The starting design is a nanobody directed at the FDX-ACB domain of the phenylalanine–tRNA ligase beta subunit from Mycoplasma mycoides subsp. mycoides SC.

Target: SKFQSSSRDLTIEISNDLTYQKVLFNALSDVKYLKSHKIVDLYLDDNLIKNNTKALTIQFVFNDLEHQLTENEINQEFEKIIKNIKQMKVVIR

Starting nanobody: QVQLQESGGGLVQPGGSLRLSCAASGFTADLALEYWVRQAPEKGLEWVSTILVKNGKTYYKDSVKGRFTVSRDNAKNTLYLQMNSLKPEDAAQYYCAKEVFGGSDDYDYGEEYVYRGQGTQVTVSS

A model of the two together, with the target as the first chain:
């Protein structure tokens, strides 16, 4: 793309019984302009271990081939991700 | 692809010590958990200890805390479990495991892979 990309990071607490892939399949179902996503951090502490969970930080990269995305456009799509994750009862940190 | 091989098990008297090793072949991943689990005869797998590869923080099951130490040699890509003050209830087949989180620029990536070795036997004779 000849337009600049922008990224947003999100940290979630996920059960060891639930896969990252399943969470993102649902979270991204209605999201536009998403170019890529990847796990960029993994975090544990005693409470997370006791709860059979782990914390993952995901970086989402947004871009469009036809125009330069505005901050408002990106924020609207990022809020969809957050809303969809919350509906899954996944904790956002 | 990762392959894991445990070693260092054996027969020890109560109160004795053993050091288990887990040699990993294949790639090294910064976003990984490395851990020990154990299984006594006719029992399920029991978590023992975890090390977070990125920062070296360690976590232990309460019953082994203070007696066992998990550590890692990054240059050798090898996980260790130092077991001191061994008790008969510690007798088990010990397995190392590694959970790796792949990063990708593609939409469908973010894979979680779990690898486990074949195990090494720890016997504590009375």
């Amino acid at each position: 793309s000849k337009f600049q990309s922008s990224s947003r990071d999100l940290t979630i607490e996920i059960s060891n019984d639930l896969t990252y892939q399943k969470v993102l399949f649902n979270a991204l179902s209605d999201v536009k302009y998403l170019k890529s996503h990847k796990i960029v951090d993994l975090y544990l502490d005693d409470n997370l271990i006791k709860n059979n969970t782990k914390a993952l930080t995901i970086q989402f990269v947004f871009n469009d081939l036809e125009h330069q995305l505005t901050e408002n456009e990106i924020n609207q799509e990022f809020e969809k991700i957050i809303k969809n994750i919350k509906q899954m009862k996944v904790v956002i940190r | 692809q990762v392959q894991l091989q445990e070693s260092g098990g054996g027969l020890v008297q109560p109160g004795g010590s053993l050091r288990l090793s887990c040699a990993a072949s294949g790639f090294t991943a910064d976003l990984a958990l490395e851990y020990w689990v154990r299984q006594a005869p006719e029992k399920g797998l029991e978590w023992v200890s975890t090390i977070l590869v990125k920062n070296g923080k360690t976590y232990y099951k309460d019953s082994v805390k203070g007696r066992f130490t998990v550590s890692r040699d990054n240059a050798k890509n090898t996980l260790y479990l130092q077991m001191n003050s061994l008790k008969p209830e510690d007798a088990a087949q010990y397995y190392c495991a590694k959970e790796v989180f792949g990063g990708s620029d593609d939409y469908d990536y973010g894979e979680e892979y779990v690898y486990r070795g074949q195990g090494t036997q720890v016997t504590v004779s009375s």

Numbering runs sequentially along each chain, without an antibody scheme. The binder's Leu31, Leu33, Leu52 and Phe101 cover a largely hydrophobic target stretch from Ile39 to Leu44, while its Trp47 and Tyr59 reach target Ile49. Binder Lys54 forms a salt bridge with target Asp41, and binder Glu99 and Glu112 pair with the target's own Lys54. All structures and binding effects here are computed, with no experimental test.

## Mutant 1

Q: What does L52I/Y59K do in CDR2?

A: It is expected to hurt greatly and is dropped. Binder Leu52 rested on target Leu42, while binder Tyr59 hydrogen-bonded to the backbone of target Leu44. The mutant cannot be placed reliably; losing the ring or shifting the aliphatic branch could each be responsible.

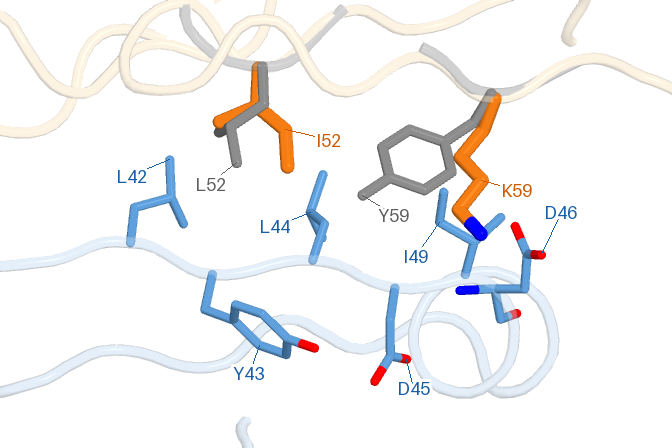
L52I/Y59K is overlaid on its parent's pose near target Leu42, Leu44 and Ile49, with old side chains gray, new ones orange and target residues blue. Only one of the repeated predictions is pictured each time, with dashes for its possible hydrogen bonds; a bond that most other predictions lack is treated as absent in the text.

## Mutant 2

Q: How does T50F/Y107F fare, placing phenylalanines in CDR2 and CDR3?

A: It is predicted to bind far more weakly and is discarded. Binder Thr50 and Tyr107 only grazed target Leu44 and Leu34, respectively. No dependable pose emerges, and such light contacts do not explain the loss.

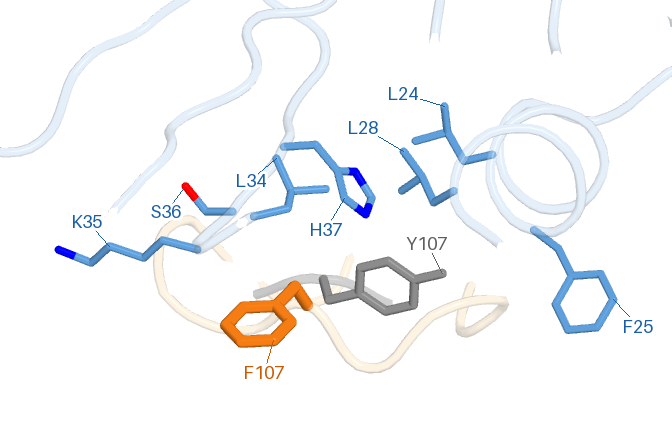
Y107F is shown with target Leu28, Leu34 and His37.

## Mutant 3

Q: What follows from D105E/E111M in CDR3?

A: Predicted binding is about unchanged, so the starting design stays. Binder Glu105 loses the aspartate's faint contact with target Lys35 and Ser36. Binder Met111 packs more fully on target Gln21, and binder Tyr109 gains target His37 and Lys38. Extra contacts need not improve a design.

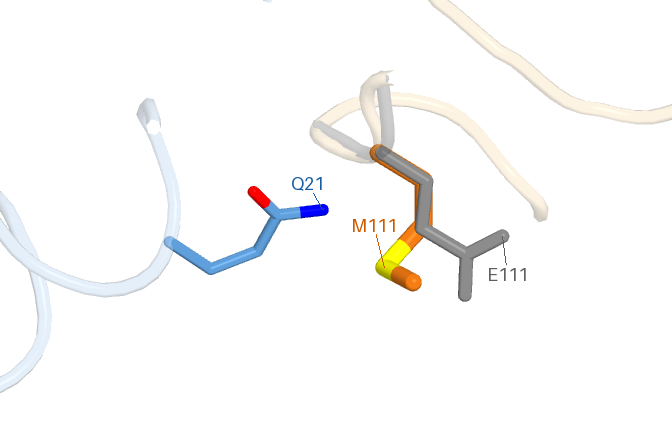
E111M appears beside target Gln21.

## Mutant 4

Q: What happens when E99K/D105G replaces two CDR3 acids?

A: Much weaker binding is predicted, and neither mutation is kept. Binder Glu99 paired with target Lys54, so a lysine here plausibly brings repulsion. The pose is uncertain, however, and glycine could also loosen the loop.

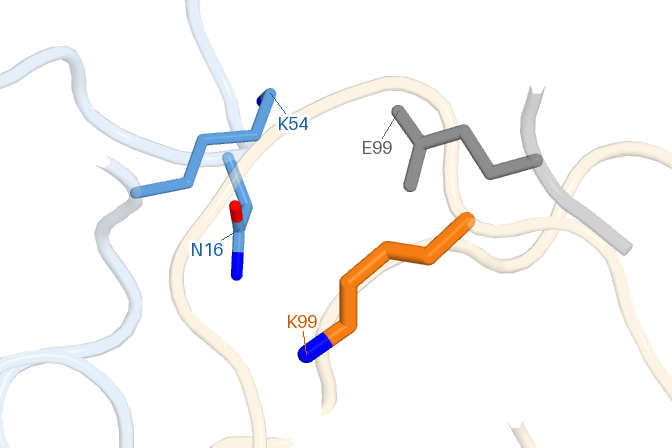
E99K is overlaid on its parent's pose near target Asn16 and Lys54.

## Mutant 5

Q: What does Y59W/E112N do, enlarging a CDR2 ring and removing a CDR3 charge?

A: It is expected to help and becomes the best design so far. Binder Trp59 keeps the tyrosine's packing on target Leu44, Asp45 and Ile49, and trades the backbone hydrogen bond for packing and a hydrogen bond with target Asp46. Binder Asn112 gives up the salt bridge to target Lys54 and only brushes target Tyr20. The broad indole may suit this loop and helix, though the two effects are not separated.

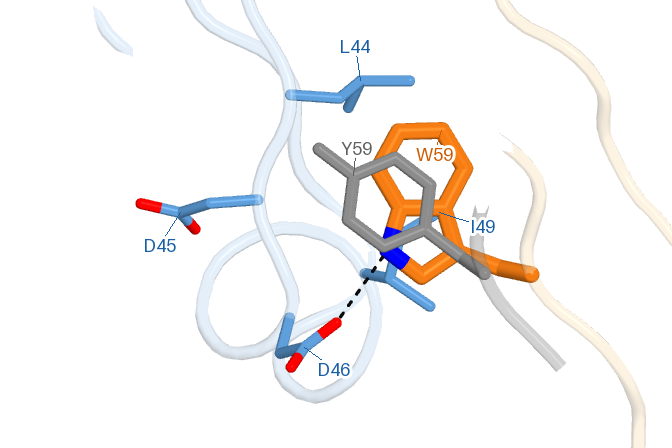
Y59W is shown with target Leu44, Asp45, Asp46 and Ile49.

## Mutant 6

Q: How does L33K/Y109H, in CDR1 and CDR3, compare?

A: It is predicted to bind far more weakly and is set aside. Binder Leu33 lay against target Leu42 and Leu44, and binder Tyr109 against target Leu24, Phe25 and Leu28. More polar residues probably suit these oily patches poorly, but no reliable pose shows how.

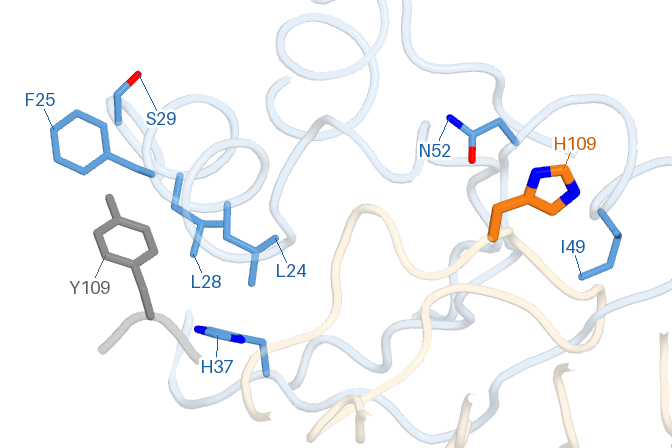
Y109H is overlaid on its parent's pose near target Leu24, Phe25 and Leu28.

## Mutant 7

Q: What about L33F/D108G in the same loops?

A: Tighter binding is predicted, and both mutations carry forward. Binder Phe33 retains target Leu42 and Leu44 and also reaches target Lys54, perhaps filling the space better. Binder Gly108 loses a backbone hydrogen bond to target His37, whose backbone now bonds with binder Ser104. Elsewhere, binder Leu31 and Thr50 gain packing, while binder Tyr109 leaves target Leu24 and Leu28.

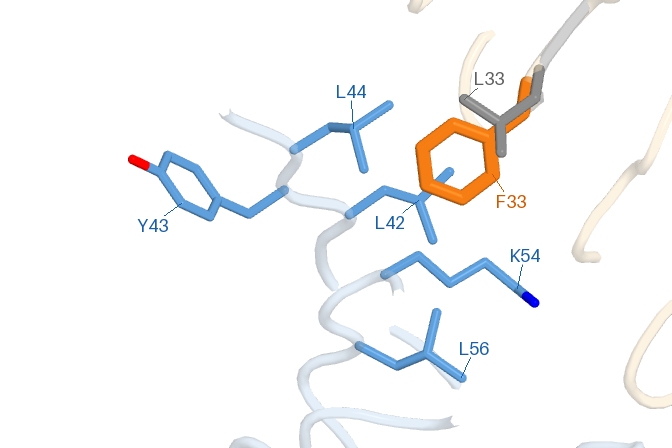
L33F appears with target Leu42, Leu44, Lys54 and Leu56.

## Mutant 8

Q: Does the conservative pair L31I/S104T matter?

A: It is expected to hurt severely and is dropped. Binder Leu31 covered target Ile39, Asp41 and Leu42, while binder Ser104 bonded to target His37. Both replacements branch near the backbone, which may crowd this target strand, although their placement is uncertain.

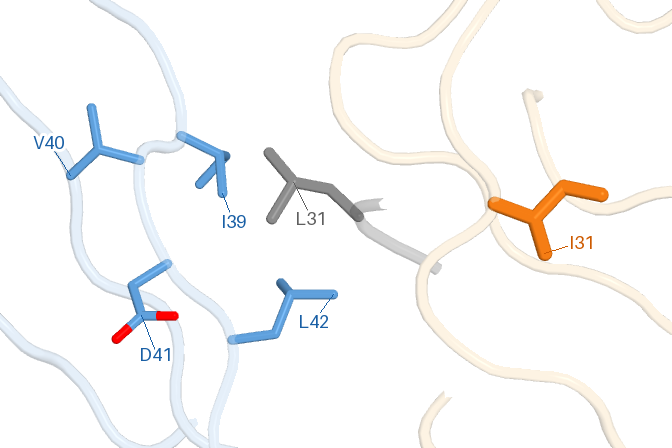
L31I is overlaid on its parent's pose along target Ile39 to Leu42.

## Mutant 9

Q: What comes of L52F/E111P in CDR2 and CDR3?

A: Predicted binding weakens sharply, so neither stays. Binder Leu52 packed against target Leu42, and binder Glu111 skimmed target Tyr20 and Gln21. Without a trustworthy pose, crowding by the ring and loop strain from proline remain guesses.

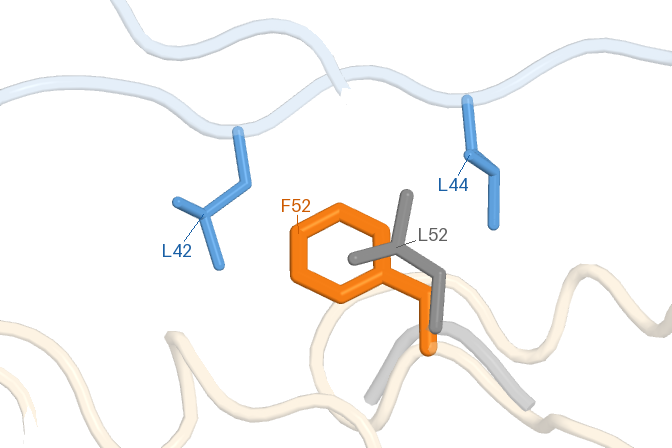
L52F is overlaid on its parent's pose beside target Leu42 and Leu44.

## Mutant 10

Q: How do the smaller side chains of F33I/W59Y fare?

A: They are expected to hurt greatly and are discarded. Binder Ile33 keeps target Leu44 but loses target Leu42 and Lys54. Binder Tyr59 recovers its hydrogen bond to the target backbone but misses target Asp46. Together, these changes suggest that the larger rings' reach matters.

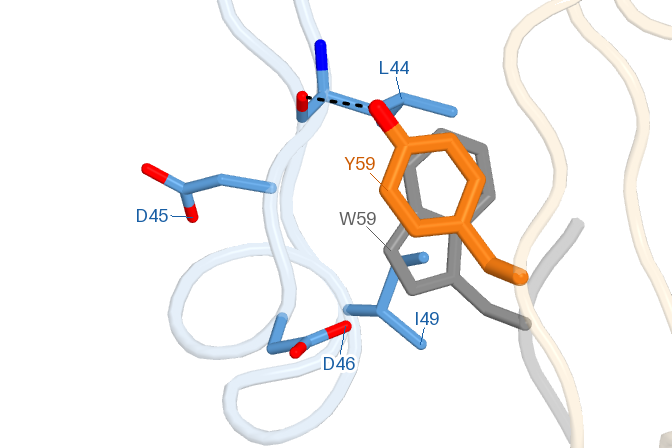
W59Y is shown with target Leu44, Asp45, Asp46 and Ile49.

## Mutant 11

Q: What is the effect of L52G/N112I?

A: The mutant is predicted to bind far more weakly and is not kept. Glycine removes the CDR2 side chain that covered target Leu42, while isoleucine replaces a polar CDR3 residue on target Tyr20. A cavity is one possible cause, but the pose is unresolved.

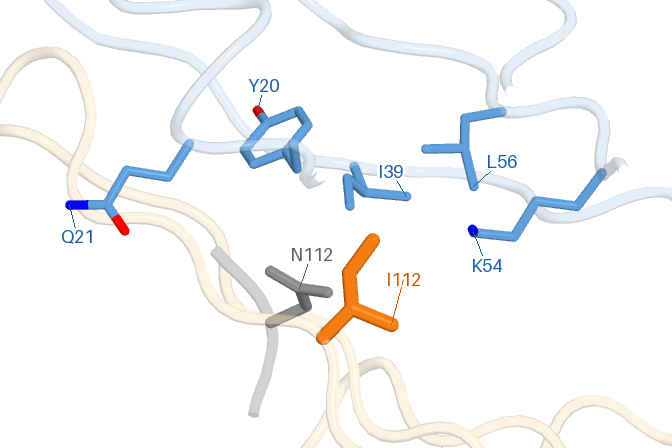
N112I appears with target Tyr20, Gln21 and Ile39.

## Mutant 12

Q: What happens with F33L/E99D, restoring a leucine and shortening an acid?

A: It is expected to hurt, so the best design so far stands. Binder Leu33 holds target Leu42 and Leu44, but target Lys54 loses both the ring's packing and its salt bridge. Binder Asp99 keeps the charge yet is probably too short to reach.

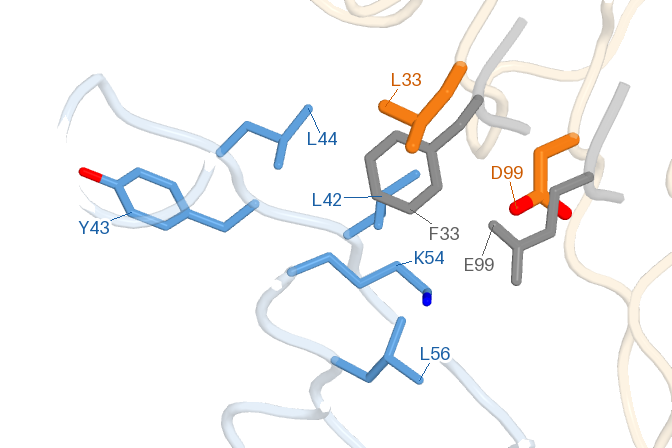
F33L/E99D is shown with target Leu42, Leu44 and Lys54.

## Mutant 13

Q: How does L31F/S104G, in CDR1 and CDR3, compare?

A: Weaker binding is predicted, and the pair is dropped. Binder Phe31 trades target Ile39 for Val40. Binder Gly104 still hydrogen-bonds to the backbone of target His37 but no longer packs against that residue. Either packing change could account for the loss.

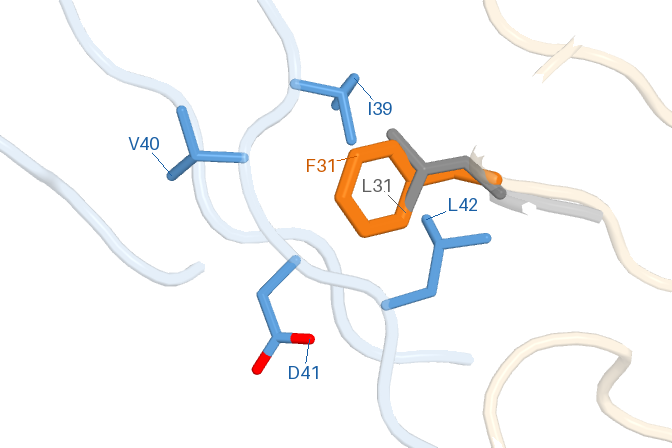
L31F appears along target Ile39, Val40, Asp41 and Leu42.

## Mutant 14

Q: What do the two CDR2 lysines of T50K/L52K bring?

A: They are expected to hurt badly and are discarded. Binder Thr50 and Leu52 touched target Leu44 and Leu42, respectively. No convincing pose remains, plausibly because burying charges against leucines is costly.

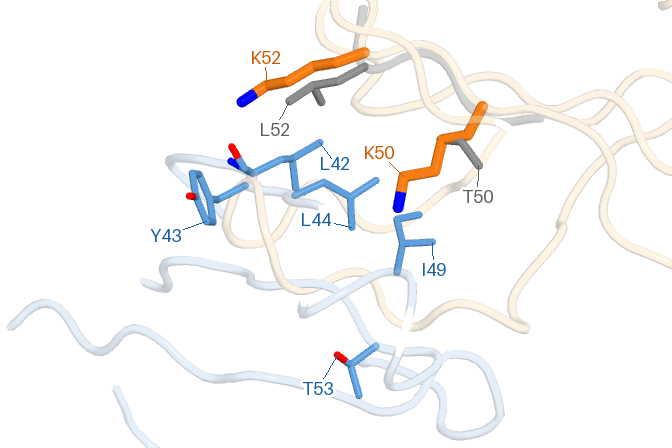
T50K/L52K is overlaid on its parent's pose near target Leu42, Tyr43 and Leu44.

## Mutant 15

Q: What does G103D/Y109I do in CDR3?

A: It is predicted to bind more tightly and becomes the best design so far. Binder Ile109 settles on the target helix at Leu24, Phe25 and Leu28, which the tyrosine had left. Binder Asp103 packs against target Lys38, which glycine only grazed, and binder Glu111 gains a hydrogen bond to target Gln21. Hydrophobic burial and charge complementarity may both contribute.

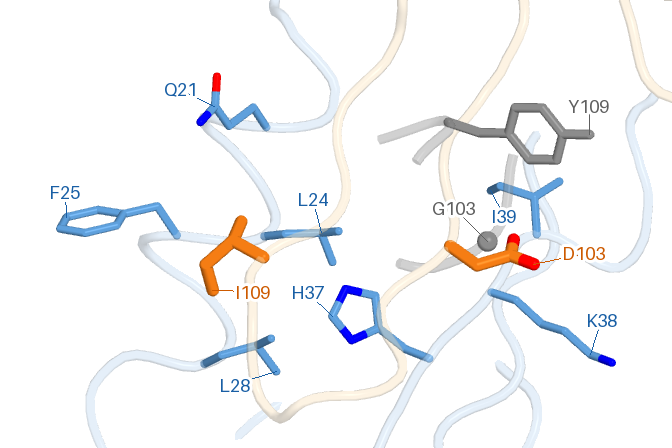
G103D/Y109I is shown near target Leu24, Phe25, Leu28 and Lys38, with the parent overlaid on the mutant's pose.

## Mutant 16

Q: What follows from A32M/Y107E in CDR1 and CDR3?

A: The pair is expected to hurt and is not kept. Binder Met32, like alanine, only brushes target Leu42. Binder Glu107 loses light contact with target Leu34 and Lys35, and binder Glu111 loses its bond to target Gln21. These small changes offer only a partial explanation.

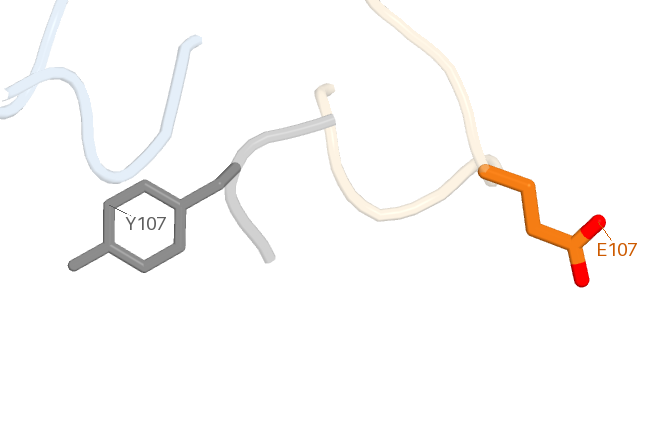
Y107E is shown with the parent overlaid on the mutant's pose and no target residue near enough to draw.

## Mutant 17

Q: How does F101I/S104L fare in CDR3?

A: Far weaker binding is predicted, and it is dropped. Binder Phe101 spanned target Tyr20, Ile39, Leu42 and Leu56, while binder Ser104 paired backbones with target His37. Isoleucine may underfill the patch, or leucine crowd the strand; the pose is too uncertain to tell.

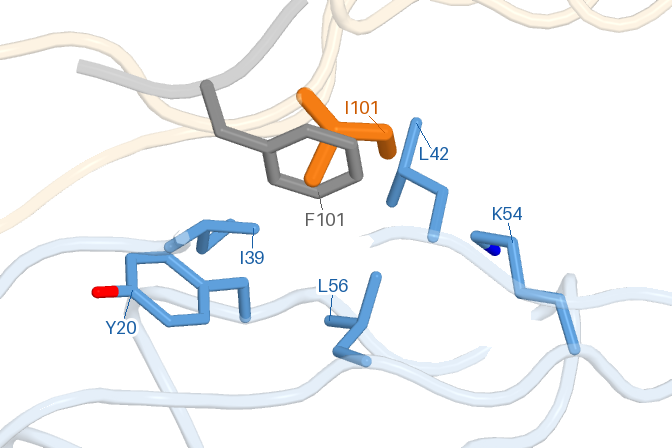
F101I appears with target Tyr20, Ile39, Leu42 and Leu56.

## The resulting design

The best design overall carries L33F/Y59W/G103D/D108G/Y109I/E112N and is predicted to bind far more tightly than the start, with a confidently modelled interface.

Final nanobody: QVQLQESGGGLVQPGGSLRLSCAASGFTADLAFEYWVRQAPEKGLEWVSTILVKNGKTWYKDSVKGRFTVSRDNAKNTLYLQMNSLKPEDAAQYYCAKEVFGDSDDYGIGENYVYRGQGTQVTVSS

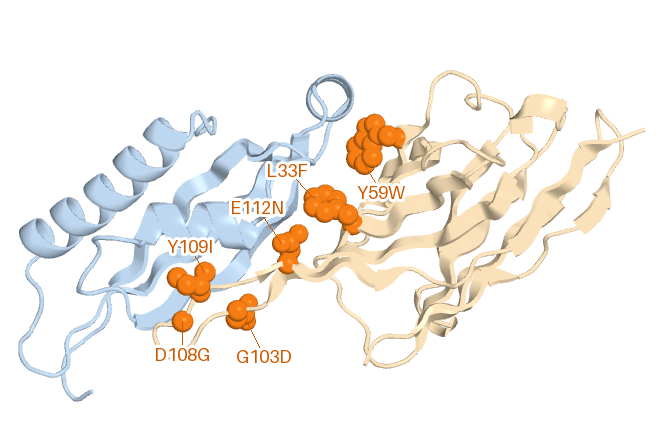
The whole complex shows the target in pale blue, the binder in pale orange and the mutated side chains as orange spheres.

Because mutations came in pairs, individual preferences are inferences. The predictions favor hydrophobic cover for target Ile39, Leu42, Leu44 and Leu56, supplied by leucines at binder positions 31 and 52 and phenylalanines at 33 and 101. They also favor binder Trp59 against target Asp46 and Ile49, and binder Ile109 on the target's Leu24, Phe25 and Leu28.

Around that core, the favored design pairs binder Glu99 with target Lys54, binder Lys54 with target Asp41, binder Asp103 with target Lys38, and the small binder Ser104 with target His37. In the binder, the predictions argue against lysines facing the hydrophobic core, smaller replacements for the key rings, reshaping Leu31, Leu52 or Ser104, and shortening Glu99 or reversing its charge.